Client: What is the target, and where is its site?

Consultant: It is an HPt domain-containing protein from Pezizomycotina fungi, possibly just one domain of it. The site lies on its helices and is rich in charged side chains. All structures and outcomes here are model predictions, so experiments might show something different.

Client: The binder is an antibody Fv, with heavy (HC) and light (LC) chains, each numbered sequentially.

The target sequence: MDDDEEEREFSKSIVFGFFEQAEQTFEEMKEALDKSDLAALASLGHFLKGSSATLGLTKVKDSCERIQHFGQKKDESGTVDEPDAAVCLKRIRETLKEVKEQYQEVEGVLRKFYA

The starting design: VH: EVQLVESGGGLIQPGGSLRLSCAASGLNISKNSLSWVRQAPGKGLEWVSVISGSGDTDYADSVKGRFTISRDNSKNTLYLQMNSLRAEDTAVYYCARLGLLRTSWGQGTLVTVSS VL: DIQMTQSPSSLSASVGDRVTITCQASQDISSYLNWYQQKPGKAPKLLIYDATSLQTGVPSRFSGSGSGTDFTFTISSLQPEDIATYYCQQLFSLVRTFGQGTRLEIK

Here is the predicted structure of the unmutated complex.
Amino acid sequence: MDDDEEEREFSKSIVFGFFEQAEQTFEEMKEALDKSDLAALASLGHFLKGSSATLGLTKVKDSCERIQHFGQKKDESGTVDEPDAAVCLKRIRETLKEVKEQYQEVEGVLRKFYA
Amino acid sequence: EVQLVESGGGLIQPGGSLRLSCAASGLNISKNSLSWVRQAPGKGLEWVSVISGSGDTDYADSVKGRFTISRDNSKNTLYLQMNSLRAEDTAVYYCARLGLLRTSWGQGTLVTVSS
Amino acid sequence: DIQMTQSPSSLSASVGDRVTITCQASQDISSYLNWYQQKPGKAPKLLIYDATSLQTGVPSRFSGSGSGTDFTFTISSLQPEDIATYYCQQLFSLVRTFGQGTRLEIK
């Protein structure tokens, strides 16, 4: 946690910037799903995984990593091929719903903390 | 905080034209899907048009060919050009971010189409 | 376009009652459905997103359920301040279609 008021305001700014970025990324993921664009989904998953990891948001990070792997036509672990694009898209749809819920839980806790 | 402020409403005769503006602050319109939603007096909400963050547009059937949504990213402002106005276009017009997780609405601007 | 059909169009209930509103989509929209509350003279307020998820700051007496084509909005114990019109809205496509609305009144 922050050690003083000045660092708390700085970390609040970073966290709230992440909230806007994450919500925008979820919108882009929805658009990419509509276009069946697995490459875009892999890129978006990778991007949000990195942002979430920086903030220590483990559940969100892990779900984004799964989206990245499915977008690369891999299984959840990223080590086994899944050549059926329809299966990959279905798994991403399911995971996107999960990560939005994980995100909302974390967002609620952090807004309360910085309130 | 996100603020959306509509303007340009007024009284116009059938067949006339108006341009609505929505000045945004606290969000970047070039990275967000923004919509126009209208509500006729005593009636329900009717989605009118959208421009996505990537610039894709779509329209309700009732306004296709007559209304054009656009934006000026340098002014962070959304527009709705309304041509060939009809009495049934009378409504309060809202500018809105209708996101997957969060919404923002303006206060609305009244358009009255009457002889 | 995806059509959203709400039922009922209006209802009257007593304080403390359980209130249920339904919404049916013309096609499978997965969980891409929001519920809004609109009070007279005000812009709509988001209550439920993604069909089931309660928006921050919304009282827990509000809930949503369903997926696919059939969705339900519930107020577990109606309060006087819940007098409003309620709308469902699909977000499955770029076109953001609303239901016709349900006007809720207190007996």

What does threonine in place of HC Asn28 do?

Consultant: It ranks better and becomes the reference, the design that further swaps build on. Neither side chain in this CDR-H1 position holds a steady target contact. HC Ser54 gains a hydrogen bond to target Glu31, though HC Asp56 nears that same negative charge. The contacts do not clearly explain the gain.

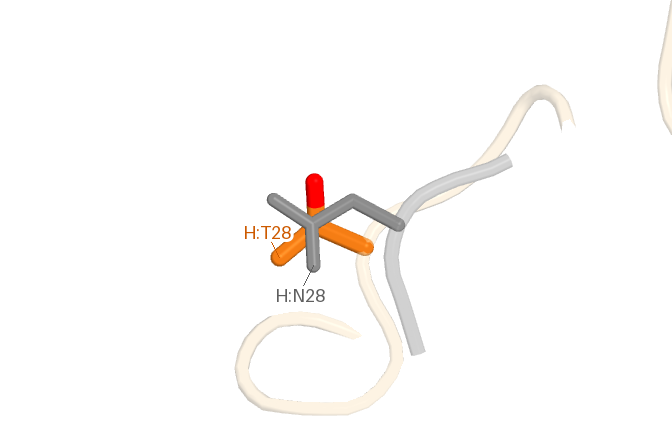
Threonine in place of HC Asn28, with the old side chain gray, the new one orange, and no target residue (blue in other close-ups) near enough to draw. The close-ups each come from a single predicted structure, whose polar contacts are dashed; only those that persist from model to model count as bonds in the text.

Client: And isoleucine in place of LC Phe92?

Consultant: Predicted binding is sharply reduced. In CDR-L3, the phenylalanine's backbone hydrogen-bonds to target Lys30, whereas the candidate has no reliable docking position. Isoleucine has the same backbone groups, so its branched shape or the missing ring may unsettle the loop.

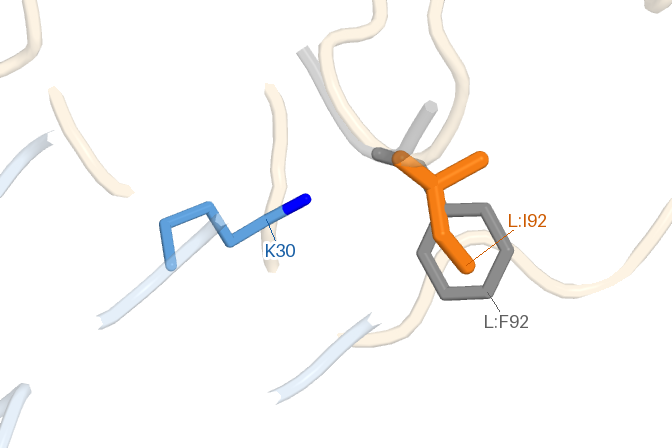
Isoleucine in place of LC Phe92, overlaid on the reference pose beside target Lys30.

Client: What about aspartate in place of HC Leu100, with isoleucine in place of HC Leu101?

Consultant: This CDR-H3 pair ranks worse. HC Leu100 rests against target Glu27, Lys30 and Lys100, with a backbone hydrogen bond to Glu27. Aspartate forms salt bridges with the lysines but loses that bond and puts negative charge beside Glu27. The isoleucine retains leucine's packing on target Phe26, Lys100 and Tyr103, adding Glu23 and a backbone bond to Gln104. Aspartate looks the likelier cause, though it is not isolated.

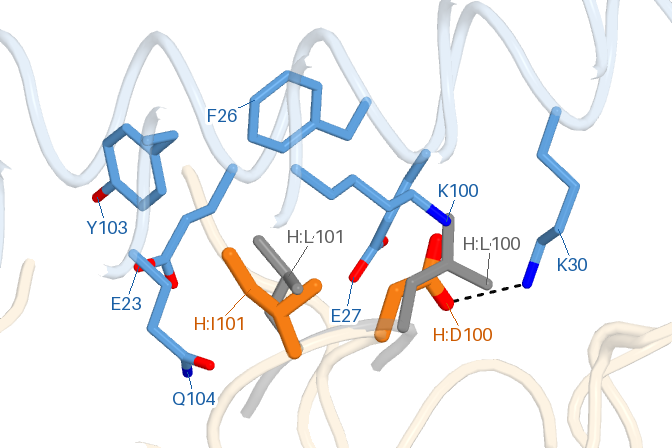
Aspartate and isoleucine in place of HC Leu100 and Leu101, with target Phe26, Glu27, Lys30, Lys100 and Tyr103.

Client: Isoleucine in place of LC Ser30, plus glutamate in place of LC Ser31?

Consultant: Predicted binding is improved, and both swaps enter the reference. These CDR-L1 serines offer little beyond a glancing contact with target Lys97. Now isoleucine lies against target Arg93 and glutamate against Lys97. Longer reach and complementary charge plausibly help, but neither swap can take sole credit.

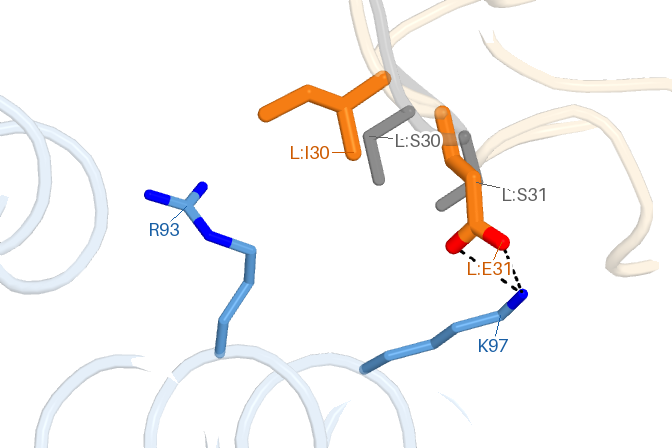
Isoleucine and glutamate in place of LC Ser30 and Ser31, with target Arg93 and Lys97.

Client: How does arginine in place of LC Tyr32 fare?

Consultant: It ranks worse. The CDR-L1 tyrosine leans on target Lys30. With arginine the antibody docks differently, and the new side chain hydrogen-bonds to target Ser51 and the Phe47 backbone. A positive charge may be unwelcome near target Lys30 and Arg93.

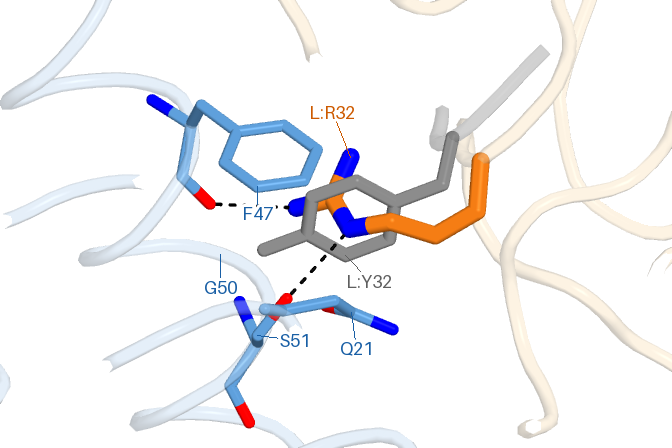
Arginine in place of LC Tyr32, with the reference overlaid on the new pose near target Phe47 and Ser51.

Client: Suppose histidine goes in place of both HC Lys31 and HC Arg102?

Consultant: Predicted binding is greatly reduced. In CDR-H3, HC Arg102 forms salt bridges with target Glu23 and Glu107. Histidine, mostly neutral, offers them hydrogen bonds instead. In CDR-H1, HC Lys31's backbone bond to target Gln24 gives way to packing on Glu20, and LC hydrogen bonds to target Glu101 and Gln104 also disappear. Lost charge pairing is a plausible cause, but the swaps are not separated.

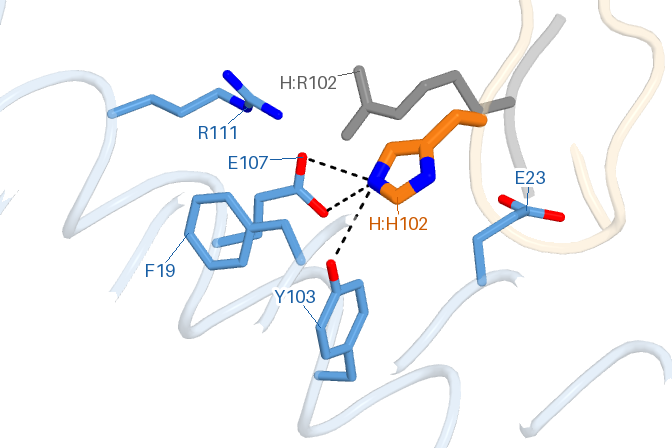
Histidine in place of HC Arg102, with target Glu23, Tyr103, Glu107 and Arg111.

Client: Glutamine in place of HC Ser33, together with asparagine in place of HC Arg102?

Consultant: That candidate ranks far worse. The CDR-H1 serine only grazes target Glu31, and neither new residue finds a lasting contact. The pose shifts, losing the arginine's salt bridges and the one from HC Arg97 to target Glu20. This again suggests that the acidic patch favors a positive partner, although a second swap again clouds the cause.

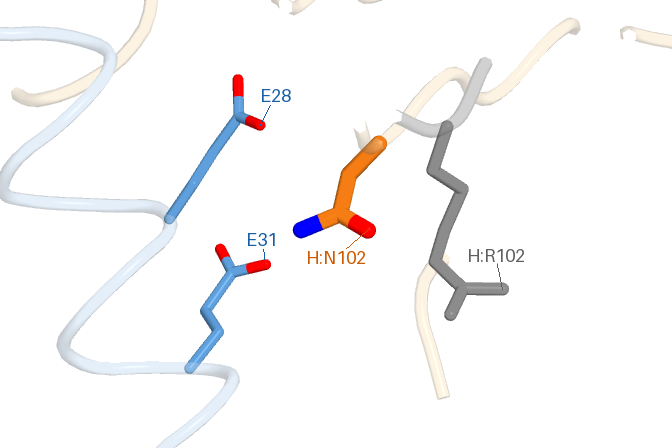
Asparagine in place of HC Arg102, with the reference overlaid on the new pose near target Glu28 and Glu31.

Client: What happens with aspartate in place of LC Tyr32?

Consultant: Predicted binding is essentially unchanged, so the reference keeps tyrosine. Packing on target Lys30 is traded for a salt bridge with target Arg93. The ring appears dispensable, and this basic neighborhood accepts an acid more readily than arginine.

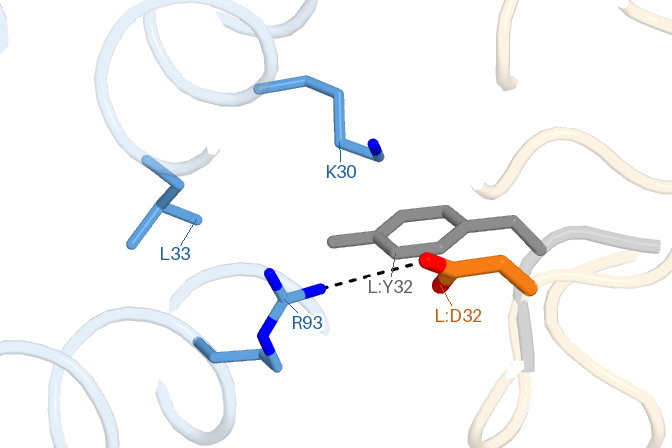
Aspartate in place of LC Tyr32, with target Lys30, Leu33 and Arg93.

Client: And histidine in place of HC Gly26?

Consultant: It ranks about the same and is not kept. The CDR-H1 glycine just brushes target Glu20, and histidine makes no stable contact, so the position seems peripheral.

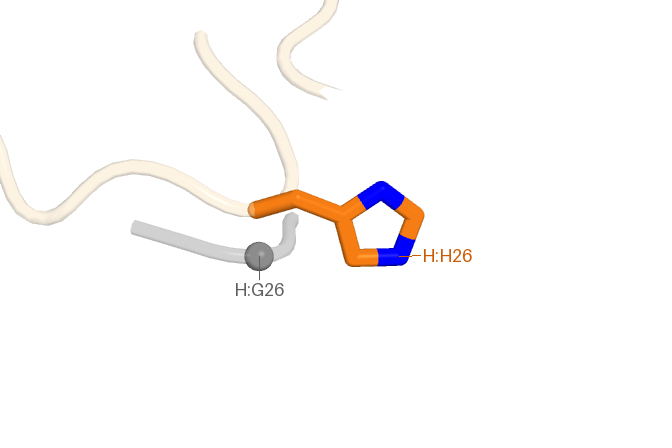
Histidine in place of HC Gly26, with no target residue near enough to draw.

Client: Aspartate in place of HC Gly99?

Consultant: Predicted binding is heavily reduced. This CDR-H3 glycine makes only slight contact with target Glu27, yet with aspartate the complex cannot be placed confidently. The loop may need glycine's small size or backbone freedom, and repulsion from Glu27 could add to the problem.

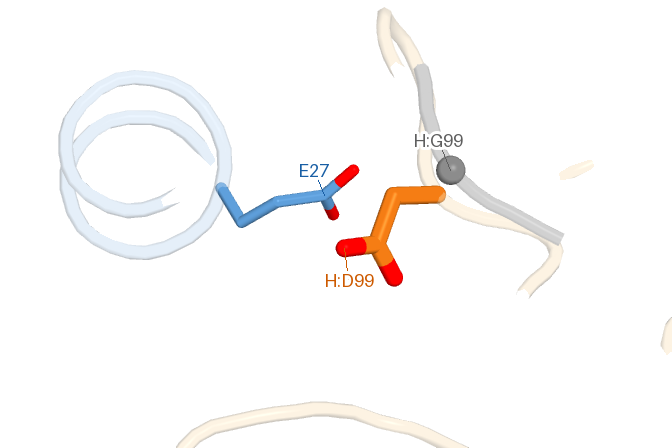
Aspartate in place of HC Gly99, overlaid on the reference pose beside target Glu27.

Client: How about tyrosine in place of HC Gly99 and asparagine in place of HC Leu100?

Consultant: The pair ranks far worse. No dependable pose emerges to replace the leucine's hold on target Glu27 and Lys30. Tyrosine is uncharged, so the result fits a need for glycine itself, but the polar asparagine could also be responsible.

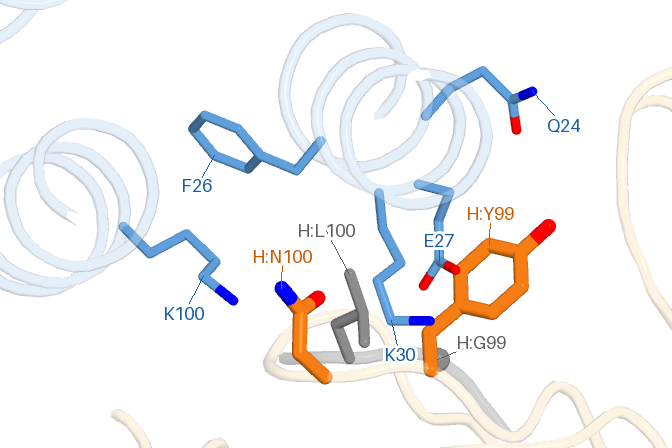
Tyrosine and asparagine in place of HC Gly99 and Leu100, overlaid on the reference pose with target Phe26, Glu27, Lys30 and Lys100.

Client: Methionine in place of HC Leu100?

Consultant: Predicted binding is about unchanged, and leucine stays. Methionine preserves the backbone bond to target Glu27 and the packing on Glu27 and Lys30, while also reaching Phe26 and Lys100. Either nonpolar side chain seems to suit the carbon-rich stems of these charged residues.

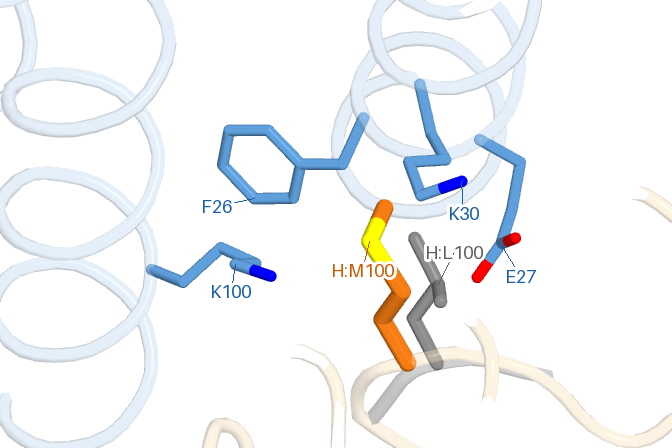
Methionine in place of HC Leu100, with target Phe26, Glu27, Lys30 and Lys100.

Client: Isoleucine in place of both HC Leu34 and HC Leu101?

Consultant: This ranks better, and both swaps join the reference. HC position 34, in CDR-H1, has no steady target contact either way. HC Ile101 keeps leucine's packing on target Phe26, Lys100, Tyr103 and Gln104 and its backbone bond to Gln104, and adds Glu23. The gain could reflect a snugger fit or indirect loop support from HC Ile34. It also strengthens the suspicion that aspartate hurt the earlier candidate containing HC Ile101.

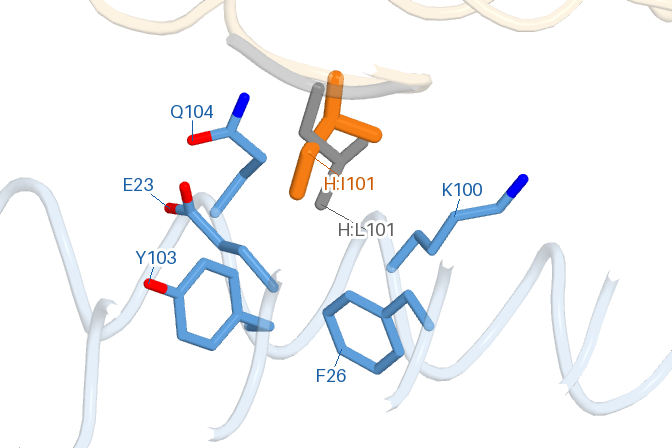
Isoleucine in place of HC Leu101, with target Glu23, Phe26, Lys100, Tyr103 and Gln104.

Client: What of threonine in place of LC Tyr49?

Consultant: Predicted binding is reduced. This framework tyrosine covers target Glu101 and Gln104, while the shorter threonine scarcely reaches Gln104. HC Ile101's backbone bond to target Gln104 is also lost, as is LC Glu31's salt bridge with target Lys97. The ring probably steadies neighboring contacts.

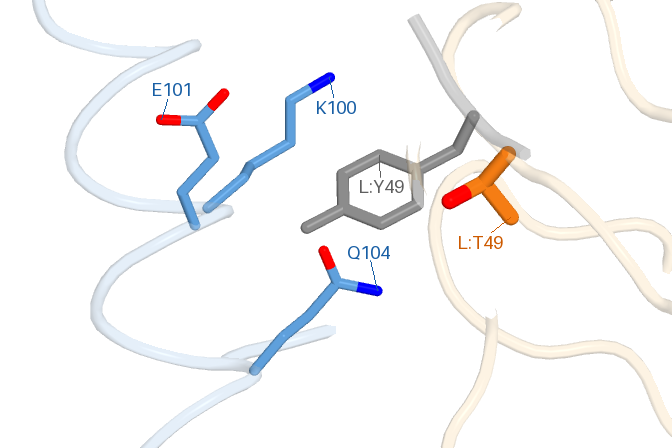
Threonine in place of LC Tyr49, with target Lys100, Glu101 and Gln104.

Client: Proline in place of HC Arg97, with phenylalanine in place of LC Leu91?

Consultant: It ranks far worse. In the reference, HC Arg97 of CDR-H3 pairs with target Glu20, and LC Leu91 of CDR-L3 lightly touches target Lys30. The candidate yields no trustworthy pose. Proline removes a charge and constrains the backbone, while phenylalanine adds bulk, and either could be the cause.

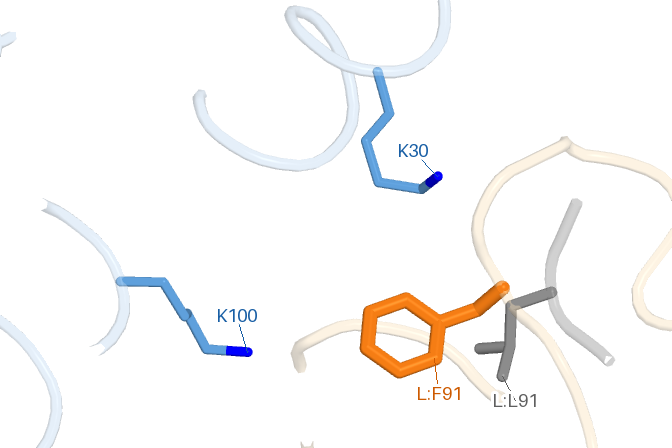
Phenylalanine in place of LC Leu91, overlaid on the reference pose with target Lys30 and Lys100.

Client: Which design is best overall?

Consultant: The one carrying HC Thr28, Ile34 and Ile101 with LC Ile30 and Glu31. It ranks far better than the start, and its interface is predicted with confidence.

Its sequence: VH: EVQLVESGGGLIQPGGSLRLSCAASGLTISKNSISWVRQAPGKGLEWVSVISGSGDTDYADSVKGRFTISRDNSKNTLYLQMNSLRAEDTAVYYCARLGLIRTSWGQGTLVTVSS VL: DIQMTQSPSSLSASVGDRVTITCQASQDIIEYLNWYQQKPGKAPKLLIYDATSLQTGVPSRFSGSGSGTDFTFTISSLQPEDIATYYCQQLFSLVRTFGQGTRLEIK

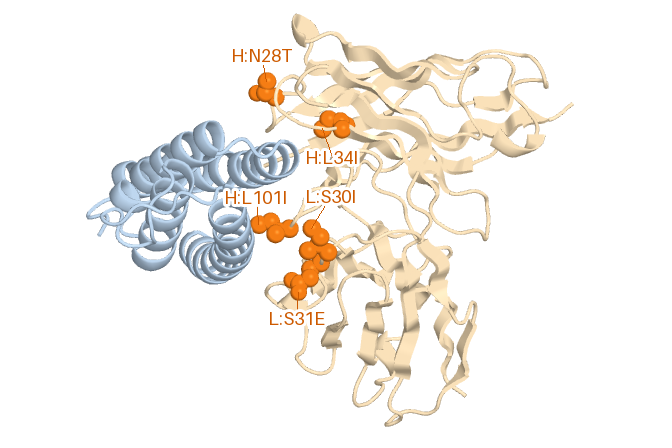
The final complex, with the target pale blue, the binder pale orange and the changed side chains as orange spheres.

Client: So what does this target want from a binder?

Consultant: The predictions favor a nonpolar CDR-H3 tip surrounded by matched charges. That means leucine or methionine at HC 100, against target Glu27 and Lys30, and a branched nonpolar residue at HC 101, against target Phe26 and Tyr103. HC Arg97, HC Arg102 and LC Arg96 meet the target's Glu20, Glu23, Glu107 and Glu27. LC Glu31 and Asp50 meet its Lys97 and Lys100, while LC Ile30 rests on its Arg93.

They also favor keeping HC Gly99 and the rings of LC Tyr49 and Phe92. They disfavor arginine at LC 32 and, on evidence from paired swaps only, polar residues at HC 100 or losing either CDR-H3 arginine.